User: The target is bacterial thioredoxin: MMQAISETDFDEMLHRSEGLVLVDFWADWCGPCSSVGPVLEELAPSYEGQVDFYKVDADKNQQLMRAFGVKSIPTVLLLKPREGGADVVGQLVGSSPMPTYRALIERALNPPPTLMQRFLGLFGSRS

The starting nanobody, numbered sequentially along its chain, is: EVQLLESGGGLVQAGDSLRLSCAASGRTSSLLTMGWFRQAPGKEREFVAAINLIIGFTYYADSVKGRFTISRDNAKNTVYLQMNSLKPEDTAIYYCAASREGPITNSLSESDADYWGQGTQVTVSS

All structures and binding effects here are predicted, not measured.

The first variant is L32V+I104F+T105L. Binder L32 grazes target R66, I104 rests against target F68, G69 and Q91, and T105 has no stable contact. Does this strengthen the binder's hold?

Expert: Yes, predicted binding is much stronger, and this becomes the parent sequence. V32 settles against target R66 and L105 against target V88, while F104 has no lasting contact. Pairing leucine with a nonpolar valine plausibly helps, but no single change can take the credit.

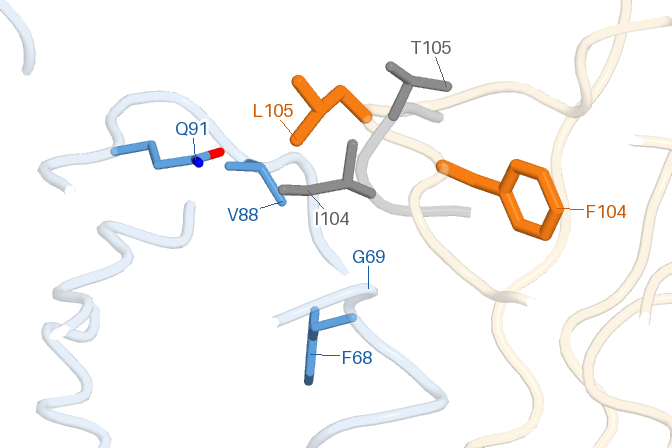
I104F+T105L near target F68, G69, V88 and Q91, with old side chains gray, new ones orange and target residues blue. Each close-up shows one of several predicted models, with close polar atoms joined by dashes; a bond that most other predictions lack is treated as absent in the text.

User: Binder S30 makes a backbone hydrogen bond to target R66, and I55 lies against target A67 and F68. After S30G+I55S, how well does it bind?

Expert: Probably far less well. No reliable bound arrangement emerges. Serine may be too small and polar for that hydrophobic patch, and glycine may loosen CDR1.

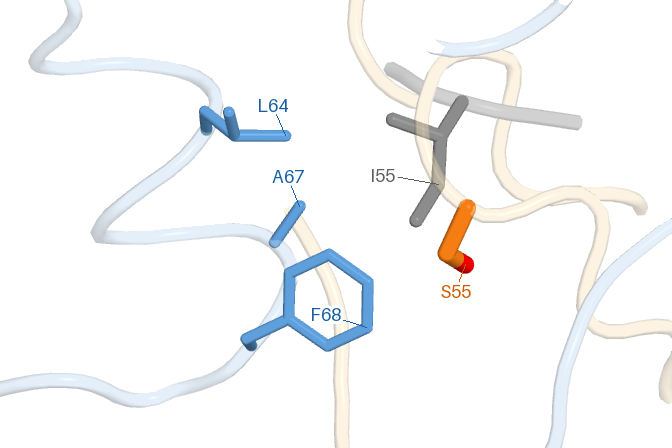
I55S beside target L64, A67 and F68.

User: Binder I54 touches target Q63 and A67, while N106 touches target D87 and hydrogen-bonds to the target's V88 backbone. With only I54Y+N106H, would binding remain the same?

Expert: No, it is predicted to fall sharply. Y54 contacts target Q63 and R66, hydrogen-bonding to the latter, but leaves A67, and H106 keeps no stable contact. The new bond apparently cannot offset the losses.

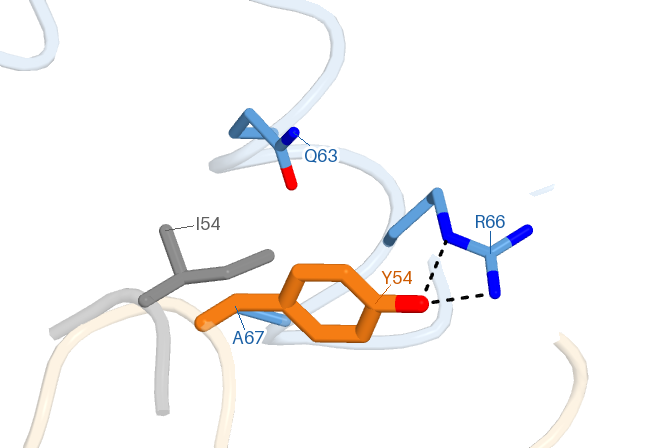
I54Y beside target Q63, R66 and A67.

User: Binder N52 hydrogen-bonds to the target's A67 backbone, and L105 covers target V88. If we swap in N52T+L105V, does the binder hold on any differently?

Expert: Yes, it loses much of its predicted hold. T52 only grazes target A67, and V105 target V88 and Q91. Binder I55 and F57 gain target L64 and F10 respectively, while I54 loses target A67. Both replacements may be too short to reach their partners properly.

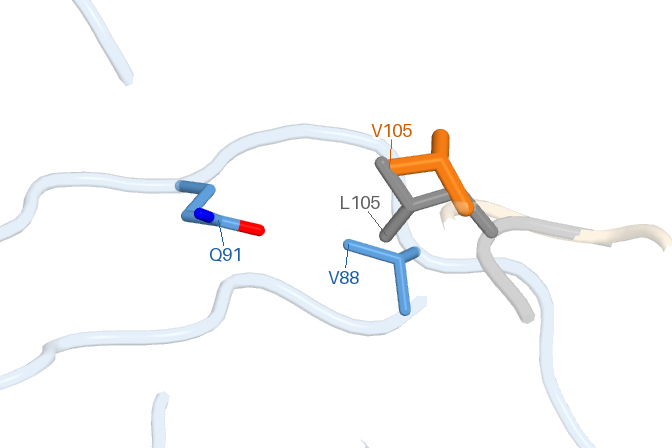
L105V near target V88 and Q91.

User: Binder G102 forms backbone-to-backbone hydrogen bonds with target R66 and G69, and N106 engages target D87 and V88. Characterise the outcome of G102I+N106W.

Expert: Predicted binding is about unchanged, so the parent sequence stays. I102 leans on target A67 and W106 on target V88, but both positions lose their hydrogen bonds, and binder V32 leaves target R66. Added hydrophobic contact may roughly repay those losses.

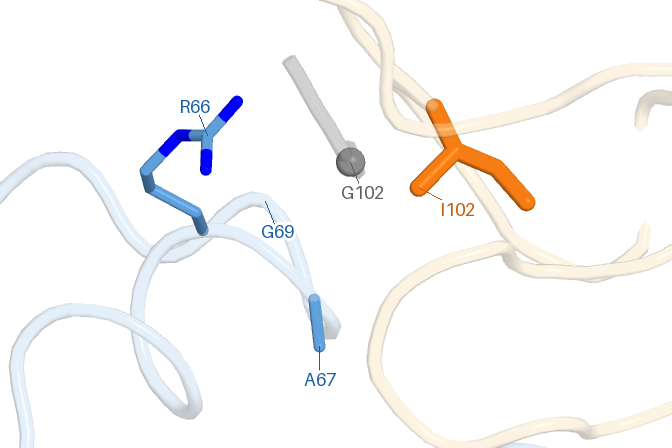
G102I beside target R66, A67 and G69.

User: Binder V32 rests on target R66, which R100 only brushes, and L105 covers target V88. Does V32L+R100V+L105P strengthen binding?

Expert: No, computed binding is far weaker. L32 still meets target R66, and V100 makes a backbone hydrogen bond to it, but P105 has no steady partner. Losing the V88 contact is a plausible cause, and proline may also constrain CDR3 awkwardly.

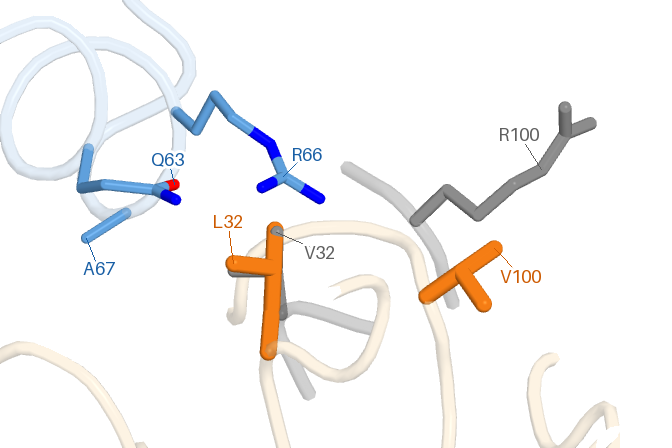
V32L+R100V near target Q63, R66 and A67.

User: Binder F57 nestles among target L14, F68, G85 and A86, and G102 bonds to the target backbone at R66 and G69. How well does F57Q+G102M bind?

Expert: Probably much less well, and the binder cannot be placed with confidence. Since position 102 accepts isoleucine in another variant, suspicion falls more on putting a polar amide where an aromatic ring covers a nonpolar surface.

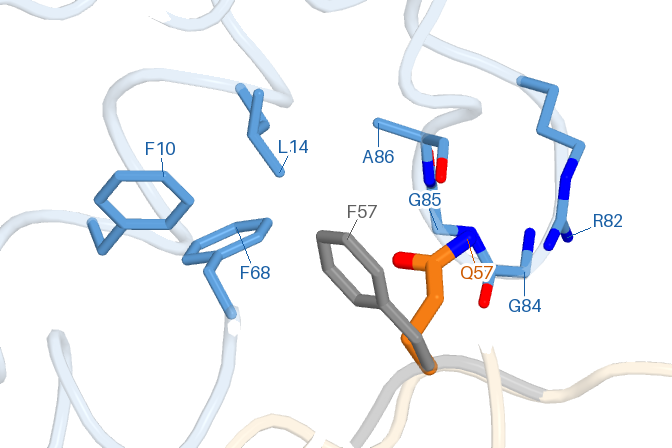
F57Q overlaid on the parent sequence's pose, near target L14, F68, G85 and A86.

User: Binder T33 has no stable contact, and I54 touches target Q63 and A67. If T33I+I54L were the only difference, would binding stay the same?

Expert: No, it is predicted to increase, making this the new parent sequence. L54 keeps both contacts and adds target R66, so leucine's branching may fit this helix better. I33 has no stable contact either, though an indirect contribution is possible.

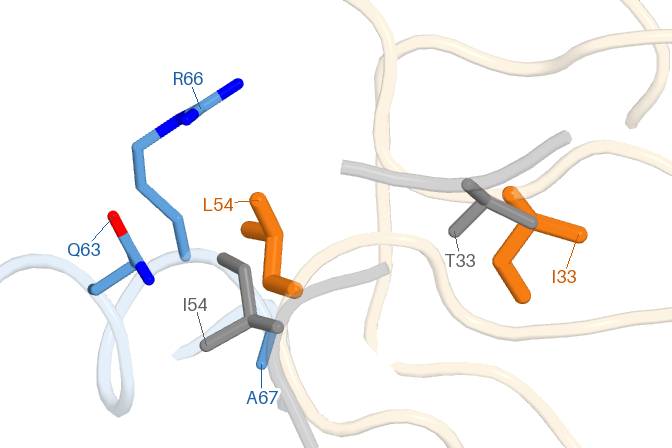
T33I+I54L with target Q63, R66 and A67.

User: Binder N52 and N106 bond to the target backbone at A67 and V88, and L54 spans target Q63, R66 and A67. Does swapping in N52Y+L54N+N106K alter the hold?

Expert: Yes, the expected hold is far weaker, with no dependable placement. Replacing both small amides may remove their hydrogen bonds, while N54 offers the helix less nonpolar surface.

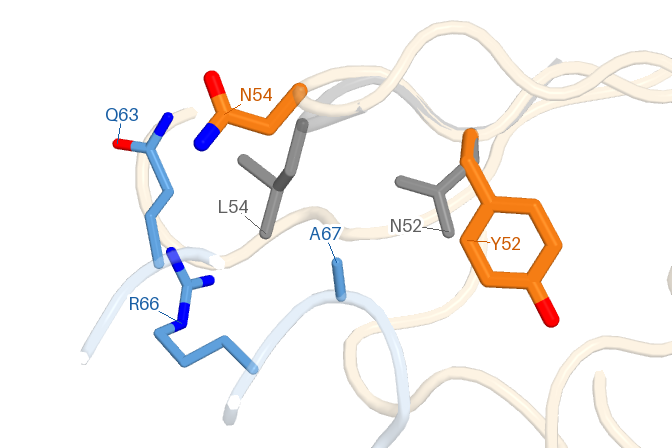
N52Y+L54N overlaid on the parent sequence's pose, beside target Q63, R66 and A67.

User: Binder V32 contacts target R66, and I55 contacts target A67 and F68. What is the outcome of V32L+I55V?

Expert: Greatly impaired binding is predicted. L32 merely skims target R66 and A67, and V55 keeps target A67 but loses F68. Isoleucine's extra carbon may be needed to reach that ring, though L32 could share the blame.

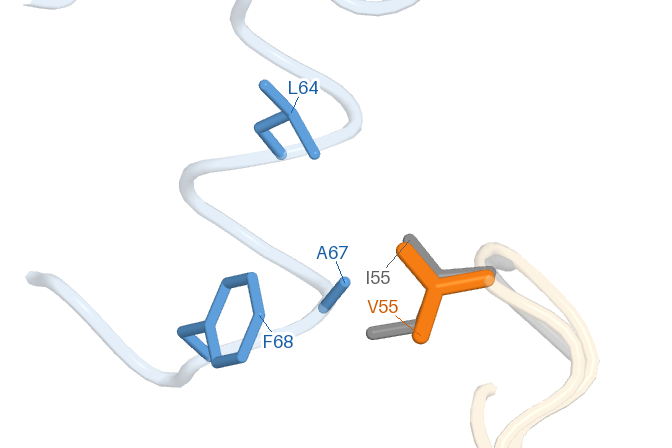
I55V beside target L64, A67 and F68.

User: Binder L54 spans target Q63, R66 and A67, P103 brushes target F68 and G69, and N106 engages target D87 and V88. Does L54W+P103S+N106I tighten the hold?

Expert: No, modelled binding is much weaker, and the bound position is uncertain. Tryptophan may crowd the helix, serine may relax the loop, and isoleucine has no side-chain group for hydrogen bonding.

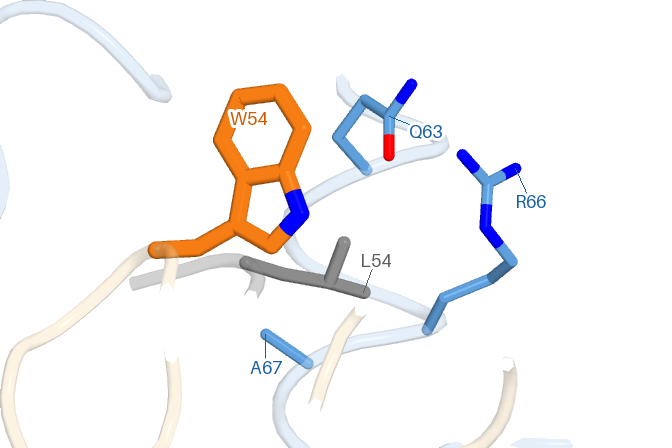
L54W beside target Q63, R66 and A67.

User: Binder E101 forms a salt bridge with target K71, G102 now only grazes target G69, and P103 brushes target F68 and G69. After E101W+G102M+P103Y, how well does it bind?

Expert: Probably far less well. The binder shifts, with W101 against target K71, Y103 just reaching that lysine, and M102 skimming target R66, A67 and G69. Losing the charge pair while adding three bulky neighbours likely spoils the fit of CDR3.

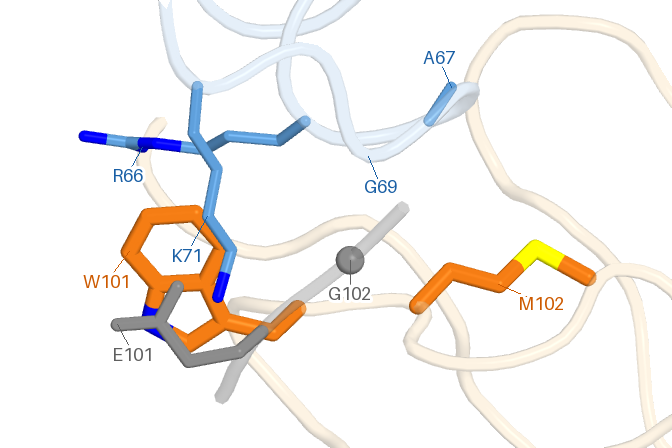
E101W+G102M near target R66, A67, G69 and K71.

User: Binder I55 touches target A67 and F68, and F57 touches target L14, F68, G85 and A86. Would I55V+F57L alone leave binding the same?

Expert: No, a large decrease is predicted. V55 meets target L64 and A67, and L57 retains only target L14. Binder V32 and N52 gain packing against target A67, but neither changed residue holds target F68. Hydrophobicity without enough reach seems insufficient.

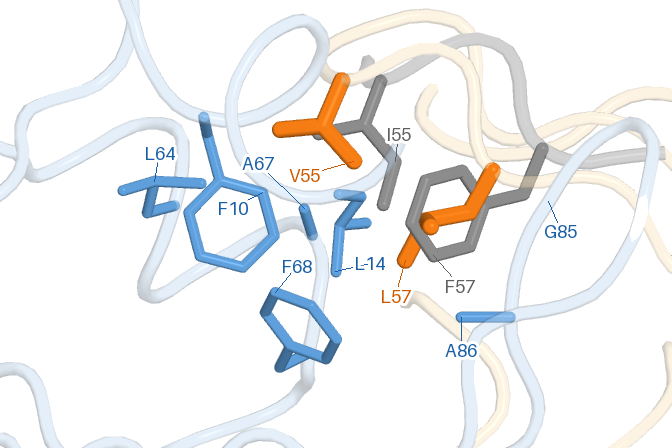
I55V+F57L among target L14, L64, A67, F68, G85 and A86.

User: Binder V32 rests on target R66, E101 pairs with target K71, and P103 skims target F68 and G69. Does V32L+E101R+P103Y hold on any differently?

Expert: Yes, its computed hold is much poorer. L32 contacts target R66 and A67, but R101 and Y103 find no steady partner. Reversing the charge probably turns attraction to the lysine into repulsion.

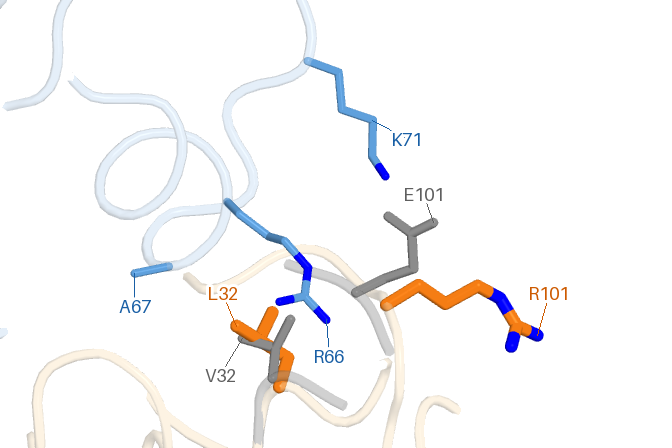
V32L+E101R near target R66, A67 and K71.

User: Binder N52 bonds to the target's A67 backbone, while L54 and I55 together cover target Q63, R66, A67 and F68. Characterise the outcome of N52F+L54F+I55N.

Expert: Severely impaired binding is expected, with no trustworthy arrangement to inspect. Phenylalanine cannot replace the amide's hydrogen bond, two rings may crowd CDR2, and N55 is probably too polar for its patch.

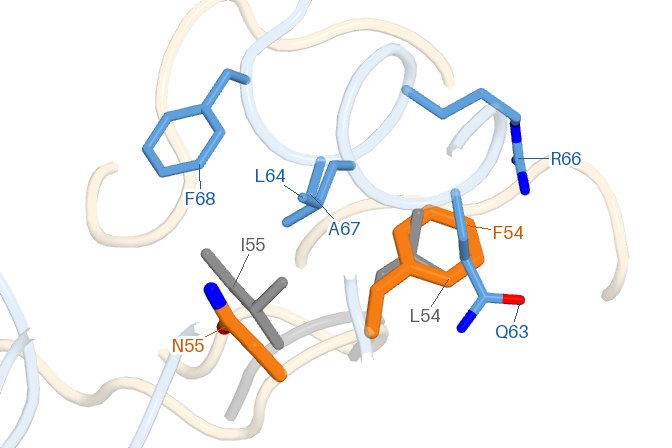
L54F+I55N overlaid on the parent sequence's pose, near target Q63, R66, A67 and F68.

User: Binder G56 and G102 lightly touch target G84 and G69 respectively, and N106 engages target D87 and V88. Does G56Y+G102D+N106L strengthen binding?

Expert: No, predicted binding weakens greatly. The binder's placement is unresolved, so contacts cannot explain why. Replacing two glycines may hinder the turns these loops need.

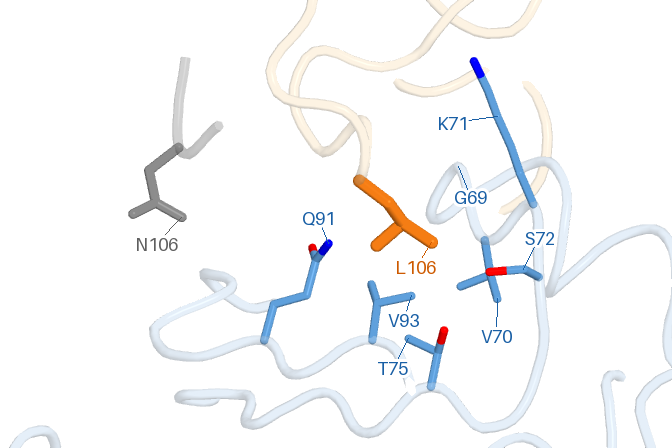
N106L overlaid on the parent sequence's pose, with target G69, K71, Q91 and V93.

User: Binder L54 spans target Q63, R66 and A67, E101 pairs with target K71, and P103 brushes target F68 and G69. After L54I+E101R+P103Y, how good is binding?

Expert: Probably much worse. I54 keeps all three partners and Y103 grazes target A67, F68 and G69, but R101 has no lasting contact. The lost salt bridge is again a likely cause, although P103Y accompanies every change at 101, so their effects cannot be separated.

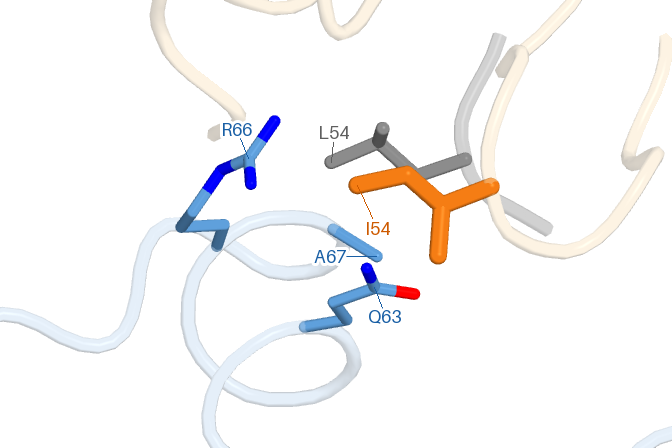
L54I beside target Q63, R66 and A67.

User: Binder S30 makes a backbone hydrogen bond to target R66, and T58 makes them to target R82 and G84. With only S30Y+T58E, would binding remain the same?

Expert: No, it is predicted to decrease. Y30 and E58 preserve those bonds, so the contacts do not account for the decline.

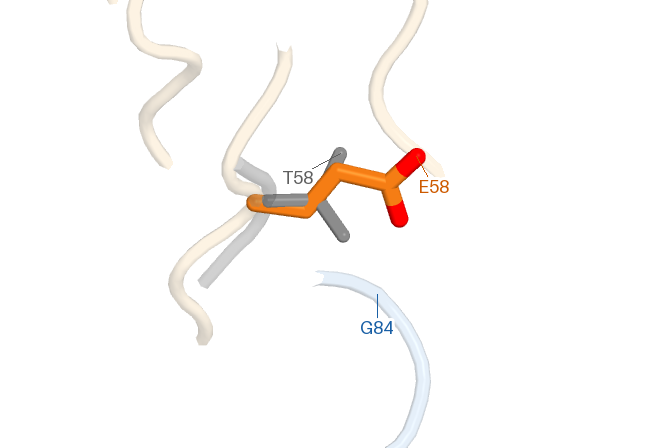
T58E beside target G84.

User: Which design comes out best overall?

Expert: The one carrying L32V+T33I+I54L+I104F+T105L, which has a confidently modelled interface and is predicted to bind far better than the start: EVQLLESGGGLVQAGDSLRLSCAASGRTSSLVIMGWFRQAPGKEREFVAAINLLIGFTYYADSVKGRFTISRDNAKNTVYLQMNSLKPEDTAIYYCAASREGPFLNSLSESDADYWGQGTQVTVSS

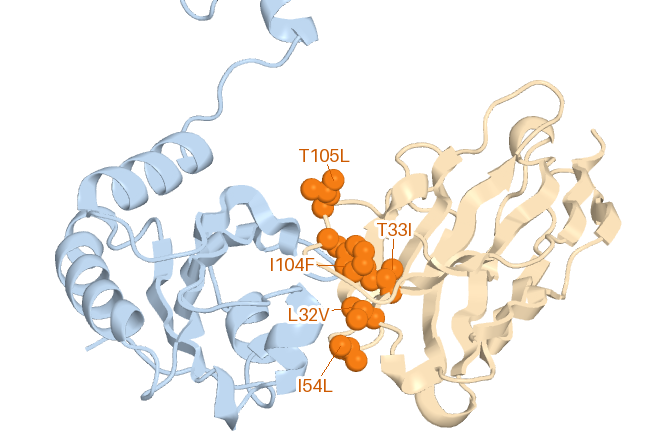
The whole final complex, with the target pale blue, the binder pale orange and side chains that differ from the start as orange spheres.

User: What does this target want from a binder?

Expert: The predictions favor closely fitted hydrophobic side chains in CDR2: leucine at 54 against target Q63, R66 and A67, isoleucine at 55 reaching target F68, and phenylalanine at 57 among target L14, F68, G85 and A86. Valine at binder 32 and leucine at 105 also belong to the favored combination.

Polar contacts surround that core. Binder N52 and N106 bond to the target backbone at A67 and V88, though the latter bond appears replaceable, and acidic E101 pairs with target K71. Binder S29 and S30 add backbone hydrogen bonds to target R66, and T58 to target R82 and G84.

Because every variant combines changes, these preferences are inferences. The predictions argue against shorter or polar side chains at binder 55 and 57, aromatic rings at 52, 54 and 103, shortening L105, and giving up the negative charge at 101.